# Side-chain replacements in a minibinder against a DUF2383 protein

The target is a DUF2383 domain-containing protein from Bacteroidota, and the sequence used may represent a single domain of it. Its site is largely helical, with aromatic and methionine side chains bordered by polar residues and a short loop.

Target: MKIKSEEILKGLISVFKINEYRIEVYGKLINMVHSPELQPYFKSQVDESETIIKELNPLMGLLENAESPLHFEDAKMNQSQFYFGMARASKNPRTVMVSCQFGDEYLVKMYKKMLEVLEIKALPYLREILIKHLQNLQTSFKKIESTILENIPNLRIN

Starting binder, 66 residues: MSEKKLSEYVERIFDKGEKVKLSNEEFKDIKKYIKEVYKKGEKHPVLDKVFDKKALKKFLEEVPDI

Folding the sequences together gives this model.
Amino acid sequence: MKIKSEEILKGLISVFKINEYRIEVYGKLINMVHSPELQPYFKSQVDESETIIKELNPLMGLLENAESPLHFEDAKMNQSQFYFGMARASKNPRTVMVSCQFGDEYLVKMYKKMLEVLEIKALPYLREILIKHLQNLQTSFKKIESTILENIPNLRIN
Amino acid sequence: MSEKKLSEYVERIFDKGEKVKLSNEEFKDIKKYIKEVYKKGEKHPVLDKVFDKKALKKFLEEVPDI
């Protein structure tokens, strides 16, 4: 059974772009939010997105001629990209944090959808990379979730 | 969805930081609302407060209409 490679390529392009946004916006939060509890989390999110980009880049080269690149129009993937784009455009640390949380929730959904489409044996290296990042996103958020919720009401920028 | 309710959702999400669950239709309405505010050049008390207007307008020009 043949994988619909154009859907996977669209997903990879979107995930790649979203991770570029994540590096920028979590990097902004490092400079905007001086919380000893949140700083390691922001830095880990930058590091994780840098890693996923490096891991995906060779795989995108292997897929580049499966079909012509197409614009991604899945509504759920658009939501993740939209929220990270809003975070990138924001000058308010509370808005950046909230937008990143929504963006990450939808990024988790994007990874899960891509893994549903991938046959286990068709692209085993891509599948491993997506599973790894998905697990890291969920684990990192669970560790910090209560700290984020306690800090959002108190995050004000002047 | 009315303009008043859309403005309230924008405030709740982007200014107050509330975790408001949005249906796909509500998301499309909010995206369209924000794009129309900046397309018309209107001032918006929440959006102007929390976003860099130039950066947001540039990003919104890149977002597909749905």
């Amino acid at each position: 059974m043949k994988i619909k490679s154009e859907e996977i390529l669209k997903g990879l392009i979107s995930v790649f772009k979203i991770n570029e946004y994540r590096i920028e916006v979590y990097g902004k939060l490092i400079n905007m939010v001086h919380s000893p509890e949140l700083q390691p989390y922001f830095k880990s999110q930058v590091d994780e997105s840098e890693t996923i980009i490096k891991e995906l880049n060779p795989l995108m080269g292997l897929l580049e001629n499966a079909e012509s690149p197409l614009h991604f129009e899945d509504a759920k993937m658009n939501q993740s990209q939209f929220y990270f784009g809003m975070a990138r455009a924001s000058k308010n640390p509370r808005t950046v944090m909230v937008s990143c949380q929504f963006g990450d929730e939808y990024l988790v959904k994007m990874y899960k959808k891509m893994l549903e489409v991938l046959e286990i044996k068709a692209l085993p290296y891509l599948r491993e990379i997506l599973i790894k990042h998905l697990q890291n996103l969920q684990t990192s958020f669970k560790k910090i979730e209560s700290t984020i919720l306690e800090n959002i009401p108190n995050l004000r920028i002047n | 969805m009315s303009e008043k309710k859309l403005s309230e959702y924008v405030e709740r999400i982007f200014d107050k930081g509330e975790k408001v669950k949005l249906s796909n239709e509500e998301f499309k309405d909010i995206k369209k609302y924000i794009k129309e505010v900046y397309k018309k050049g209107e001032k918006h008390p929440v959006l102007d407060k929390v976003f860099d207007k130039k950066a947001l307008k540039k990003f919104l020009e890149e977002v597909p209409d749905i």

All structures are computer models, and the effects on binding are predictions drawn from them, not measurements. Each step is compared with the reference, the best design up to that point, which is initially the starting binder.

## 1. V20E/F51I

Predicted affinity decreases with V20E/F51I. In the reference, binder loop residue V20 only grazes target F102, whereas F51, in another loop, rests against target M86, A89, S90 and T95. The variant cannot be placed reliably. Losing the broad ring may leave that patch poorly covered, although the added charge could also be responsible.

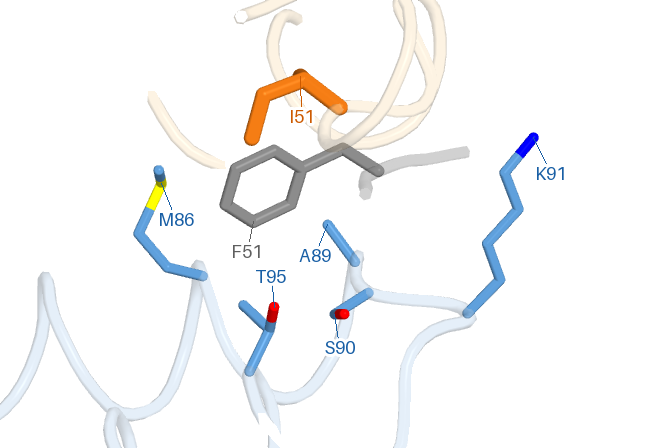
Binder F51I, overlaid on the earlier pose, near target M86, A89, S90 and T95, with the old side chain gray, the new one orange and target residues blue. Throughout, dashed lines are the polar contacts of just the one model drawn; the text counts only contacts that most of the models share.

## 2. F27I/F59L

F27I/F59L reduces predicted binding. Binder F27 in helix 2 contacts target Q79 and F82, and F59 in helix 4 contacts target F82 and G85. Both rings around target F82 give way to smaller aliphatic groups, and no dependable complex emerges. The two effects cannot be separated here.

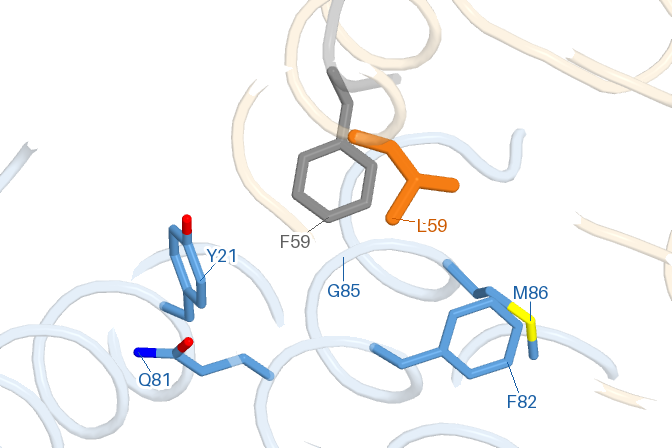
Binder F59L beside target Y21, F82, G85 and M86.

## 3. G17L/L60P

With G17L/L60P, predicted affinity falls. Binder G17, in a loop, lies at the fringe of target R94, V98 and I152, while L60 in helix 4 brushes target F82. The variant's placement is uncertain. Removing a flexible glycine or putting proline in a helix could each disturb the binder's backbone.

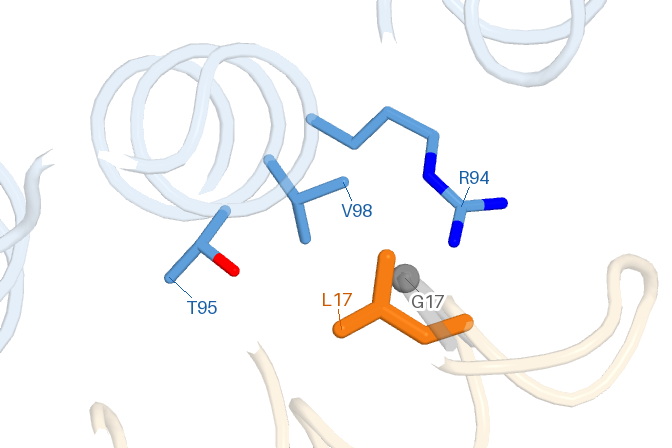
Binder G17L near target R94, T95 and V98.

## 4. D15I

Predicted binding is essentially unchanged by D15I. This helix 1 position hydrogen-bonds to target R94 through its backbone both before and after, which probably explains the tolerance. Elsewhere, binder F14, K19 and V50 gain contacts with target F82, E145 and N92, respectively, while binder N24 loses its hydrogen bond to target Q79. The replacement is not retained.

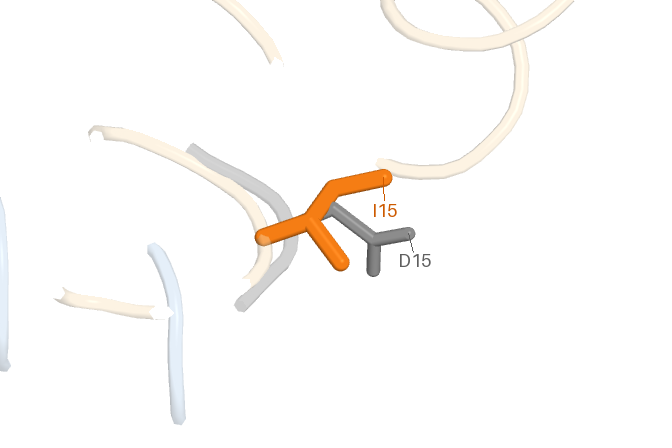
Binder D15I, with no target residue close enough to be drawn.

## 5. V63N

V63N increases predicted affinity. The valine, in the binder's C-terminal loop, has no persistent target contact. Asparagine lies against target M77 and hydrogen-bonds to target Q81, suggesting that a small amide suits this partly polar edge by making a bond that valine's side chain cannot. This variant becomes the reference.

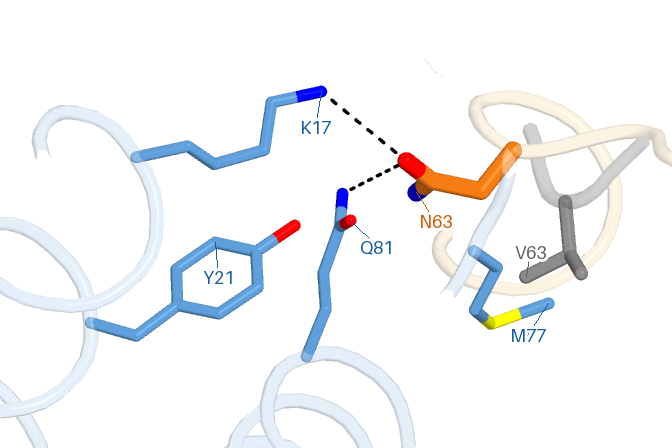
Binder V63N with target K17, Y21, M77 and Q81.

## 6. E3K/F27I

Predicted binding is improved by E3K/F27I, and both replacements are carried forward. Binder position 3, in helix 1, makes no lasting target contact with either side chain. In helix 2, I27 keeps the phenylalanine's contacts with target Q79 and F82. Binder L22 gains a backbone hydrogen bond to target Q79, while binder K21 approaches the like-charged target K109. Contacts from binder V50 to target S90 and from binder F51 to target T95 are lost.

These mixed changes do not clearly explain the gain. Isoleucine is evidently acceptable at position 27 here, so the result of step 2 may reflect F59L or that particular combination.

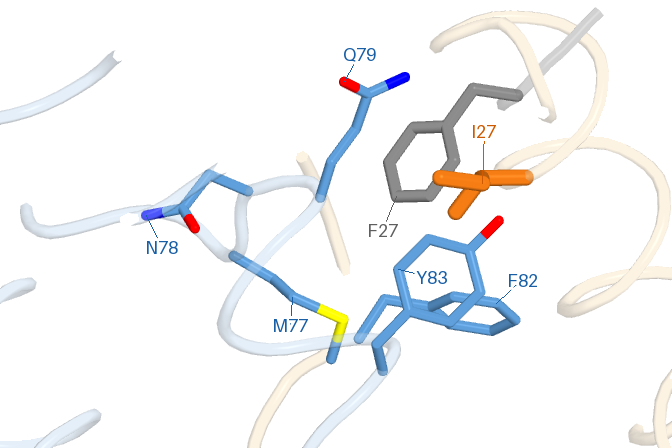
Binder F27I beside target M77, Q79, F82 and Y83.

## 7. F14L/D65E

Predicted affinity decreases sharply for F14L/D65E. Binder F14 in helix 1 sits against target F82 and M86, with a backbone hydrogen bond to target T95. D65, in the binder's C-terminal loop, only skims target K76 and M77. Modelling gives no credible arrangement for the variant. Leucine may underfill the ring's space, but a contribution from D65E cannot be excluded.

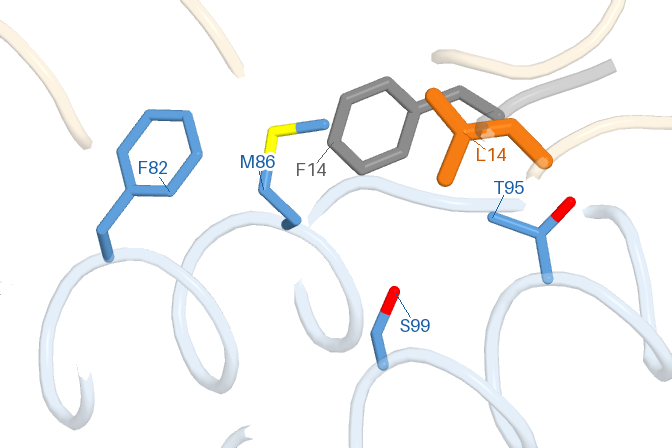
Binder F14L among target F82, M86, T95 and S99.

## 8. E18S/V50E

E18S/V50E causes a large reduction in predicted binding. Binder loop residue E18 has only marginal contact with target V98, while V50 in helix 3 forms a backbone-to-backbone hydrogen bond with target K91. The variant has no well-defined position on the target. Glutamate could in principle keep that bond, but its charge and length may fit poorly against the target loop.

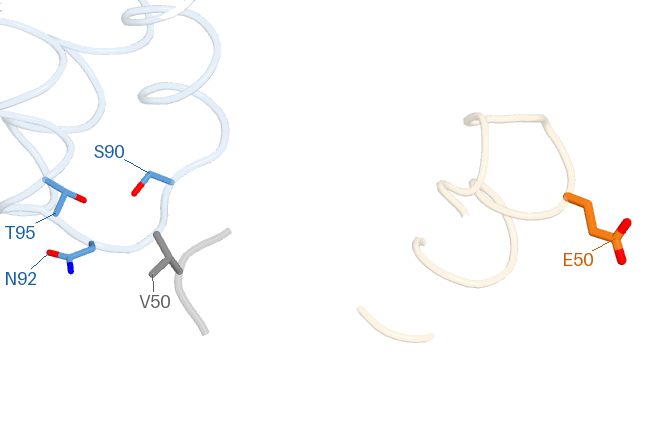
Binder V50E, overlaid on the earlier pose, near target S90, N92 and T95.

## 9. F14Y/S23Q

For F14Y/S23Q, predicted affinity is much lower. Binder S23 is a loop residue just within reach of target Q79. Tyrosine preserves the helix 1 ring that meets target F82 and M86, yet the complex cannot be modelled with confidence. Its hydroxyl may be hard to accommodate in these nonpolar surroundings, though the longer glutamine could also interfere.

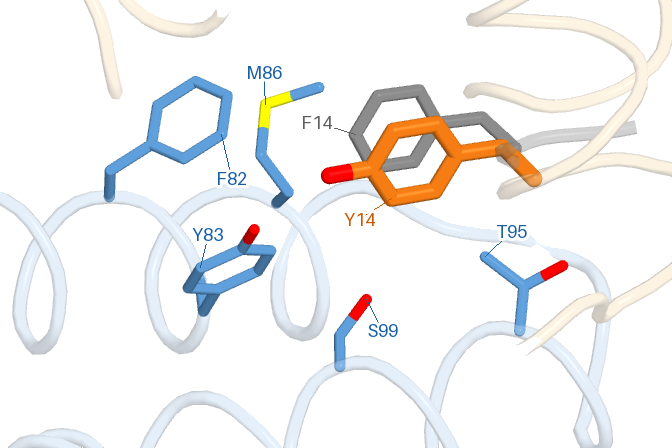
Binder F14Y among target F82, Y83, M86, T95 and S99.

## 10. I30L/K31Y

Predicted affinity increases with I30L/K31Y, which becomes the reference. Both positions lie in binder helix 2. Residue 30 remains at the margin of target F82, and Y31 contacts target M77 and F82 as the lysine did. An aromatic ring plausibly covers these hydrophobic groups better than a flexible, charged chain, although neither replacement is tested alone.

Binder I27 now also reaches target Y83 and Y106, and binder N24 gains a hydrogen bond to target Y106. Binder L22, F59 and I66 lose their links to target Q79, F82 and N78, respectively.

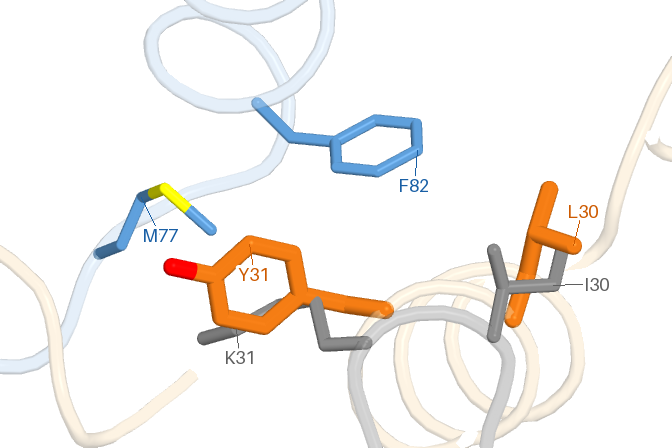
Binder K31Y and I30L beside target M77 and F82.

## 11. N24Y/Y31W

Predicted binding is greatly reduced by N24Y/Y31W. In helix 2 of the reference, N24 hydrogen-bonds to target Q79 and Y106, and Y31 covers target M77 and F82. No trustworthy complex is obtained with the larger residues. Loss of the compact amide, crowding by tryptophan, or both could account for this.

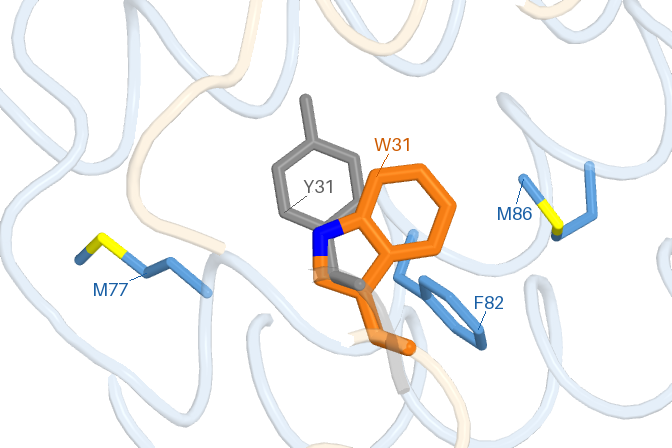
Binder Y31W near target M77, F82 and M86.

## 12. E18F/Y31I

E18F/Y31I lowers predicted affinity substantially. Phenylalanine at binder loop position 18 finds no stable partner, giving up the glutamate's faint contact with target V98. I31 in helix 2 still touches target F82 but no longer M77. Binder I27 loses target Y83 and Y106, and binder N24 loses its bond to target Y106. A new backbone hydrogen bond from binder D48 to target K91 apparently does not compensate. The shorter side chain at position 31 may seat helix 2 less well.

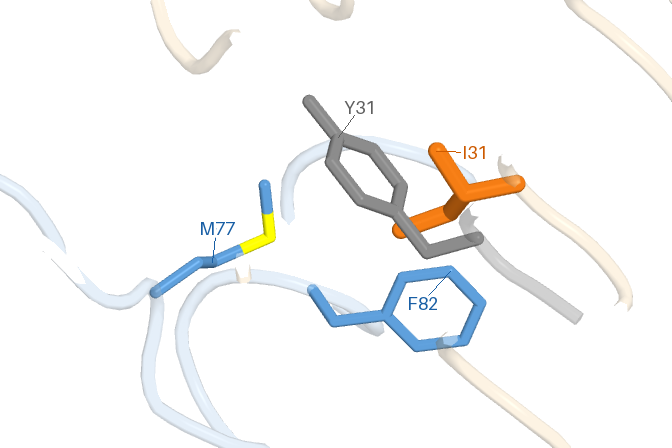
Binder Y31I beside target M77 and F82.

## 13. F59L/I66V

Predicted affinity decreases with F59L/I66V. Binder F59 in helix 4 spans target Y21, M77, G85 and M86, whereas leucine keeps the last two and picks up target F82. At the binder's C terminus, valine retains target F82 but exchanges M77 for N78.

The binder shifts: its I27 and K28 meet target F102, and K28 forms a salt bridge with target E105. Meanwhile, binder F14, D15 and N24 lose their links to target M86, N92 and Y106, respectively. Both smaller side chains release target M77, which may allow the shift.

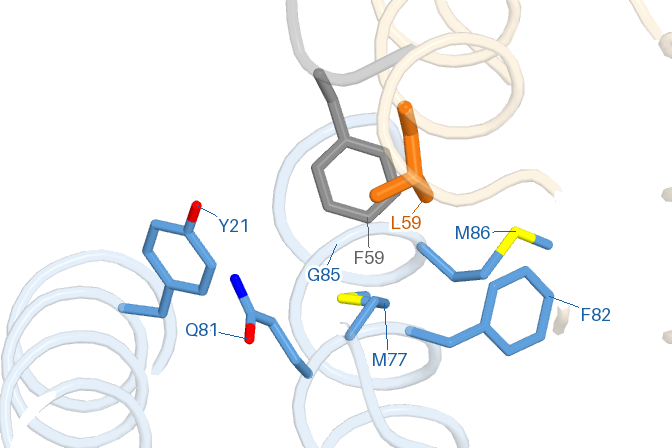
Binder F59L with target Y21, M77, F82, G85 and M86.

## 14. I13T/F14H

A large drop in predicted affinity follows I13T/F14H. In binder helix 1, I13 makes slight contact with target T95, while F14 lies against target M86 and bonds to T95 through its backbone. Both positions become more polar, and the variant's placement is unresolved. Together with steps 7 and 9, this suggests that position 14 favors a full-sized nonpolar ring, although each test includes a second replacement.

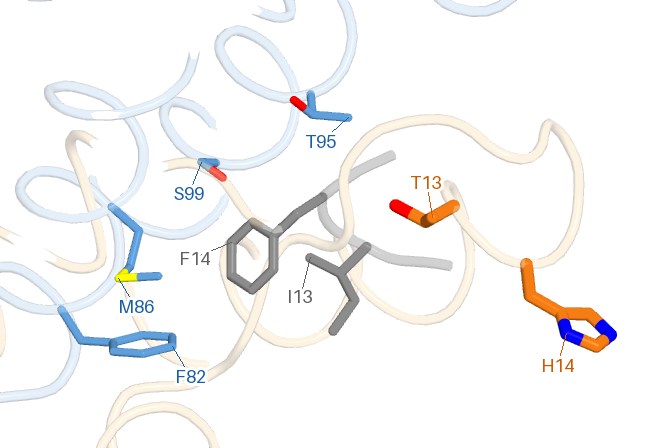
Binder F14H and I13T, overlaid on the earlier pose, near target F82, M86, T95 and S99.

## 15. E62A/I66V

With E62A/I66V, predicted binding is strongly reduced. Binder E62 in helix 4 grazes target Y21, and terminal I66 contacts target M77 and F82. Neither shortened side chain holds a consistent contact, and the bond from binder N24 to target Y106 disappears. Valine may be too short to secure the tail across target M77, which it also misses in step 13.

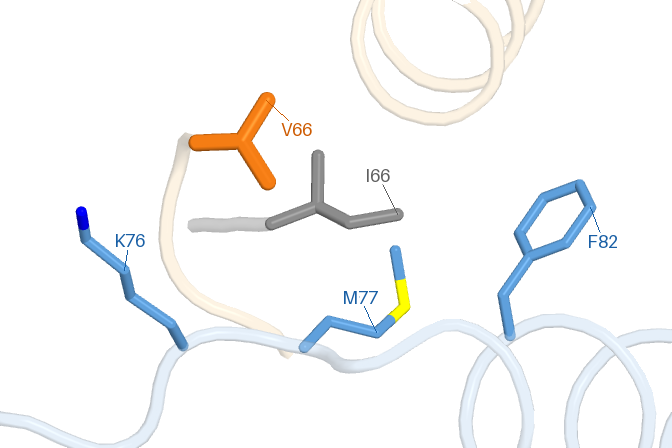
Binder I66V near target K76, M77 and F82.

## 16. D65I/I66L

D65I/I66L decreases predicted affinity considerably. In the binder's terminal loop, D65 lies against target K76 and pairs its backbone with that of target M77, but isoleucine keeps neither interaction. L66 retains target M77 and trades F82 for N78. Binder F14 gains side-chain contact with target T95, while binder N24 again loses target Y106. The tail may depend on both an acidic group near the lysine and isoleucine's particular branching.

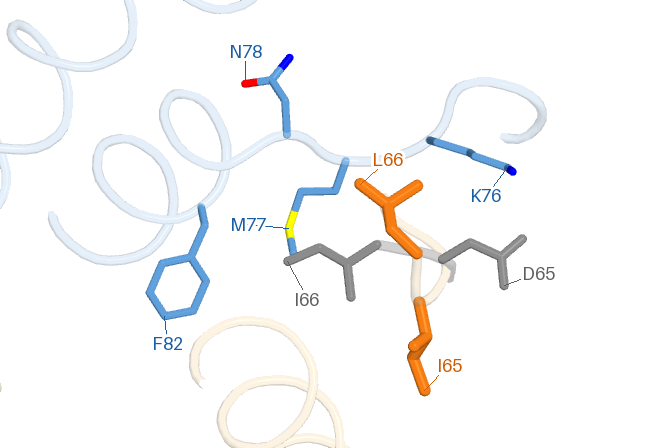
Binder I66L and D65I with target K76, M77, N78 and F82.

## The resulting design and the target's preferences

The best design is that of step 10, carrying E3K/F27I/I30L/K31Y/V63N. Its modelled interface is confident, and its predicted binding is greatly improved over the start.

Final binder: MSKKKLSEYVERIFDKGEKVKLSNEEIKDLYKYIKEVYKKGEKHPVLDKVFDKKALKKFLEENPDI

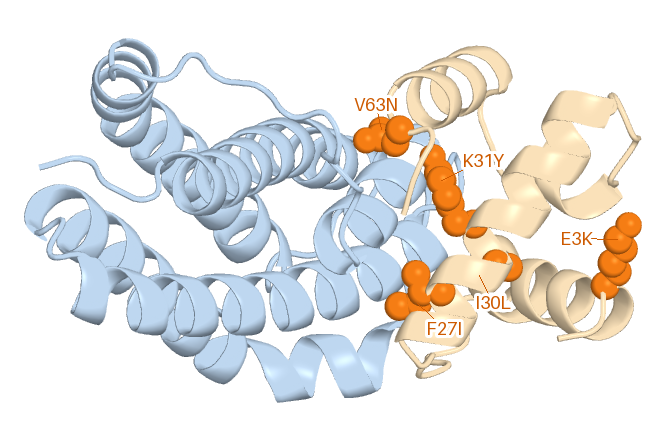
The whole final complex, with the target pale blue, the binder pale orange and side chains that differ from the start shown as orange spheres.

The predictions favor close hydrophobic coverage of target M77, F82 and M86. On the binder, this means phenylalanine at 14, 51 and 59, tyrosine at 31, and isoleucine at 66, with isoleucine also well accommodated at 27.

Around this core, the models favor small polar side chains. Binder N24 bonds to target Q79 and Y106, and binder D65 sits beside target K76. Binder N63, the only improvement isolated by a single replacement, keeps its contact with target M77 in the final model, though not its initial bond to Q81. Backbone hydrogen bonds from binder V50 and D52 hold target K91 and A89, while binder position 15, which also bonds through its backbone, tolerates isoleucine.

Because most replacements come in pairs, the cautions are tentative. The predictions argue against shrinking the rings at binder positions 14, 31, 51 and 59, making 14 more polar, enlarging 24 and 31 together, placing a charge at 50 or proline in helix 4, and trimming or reshaping the side chains at 65 and 66.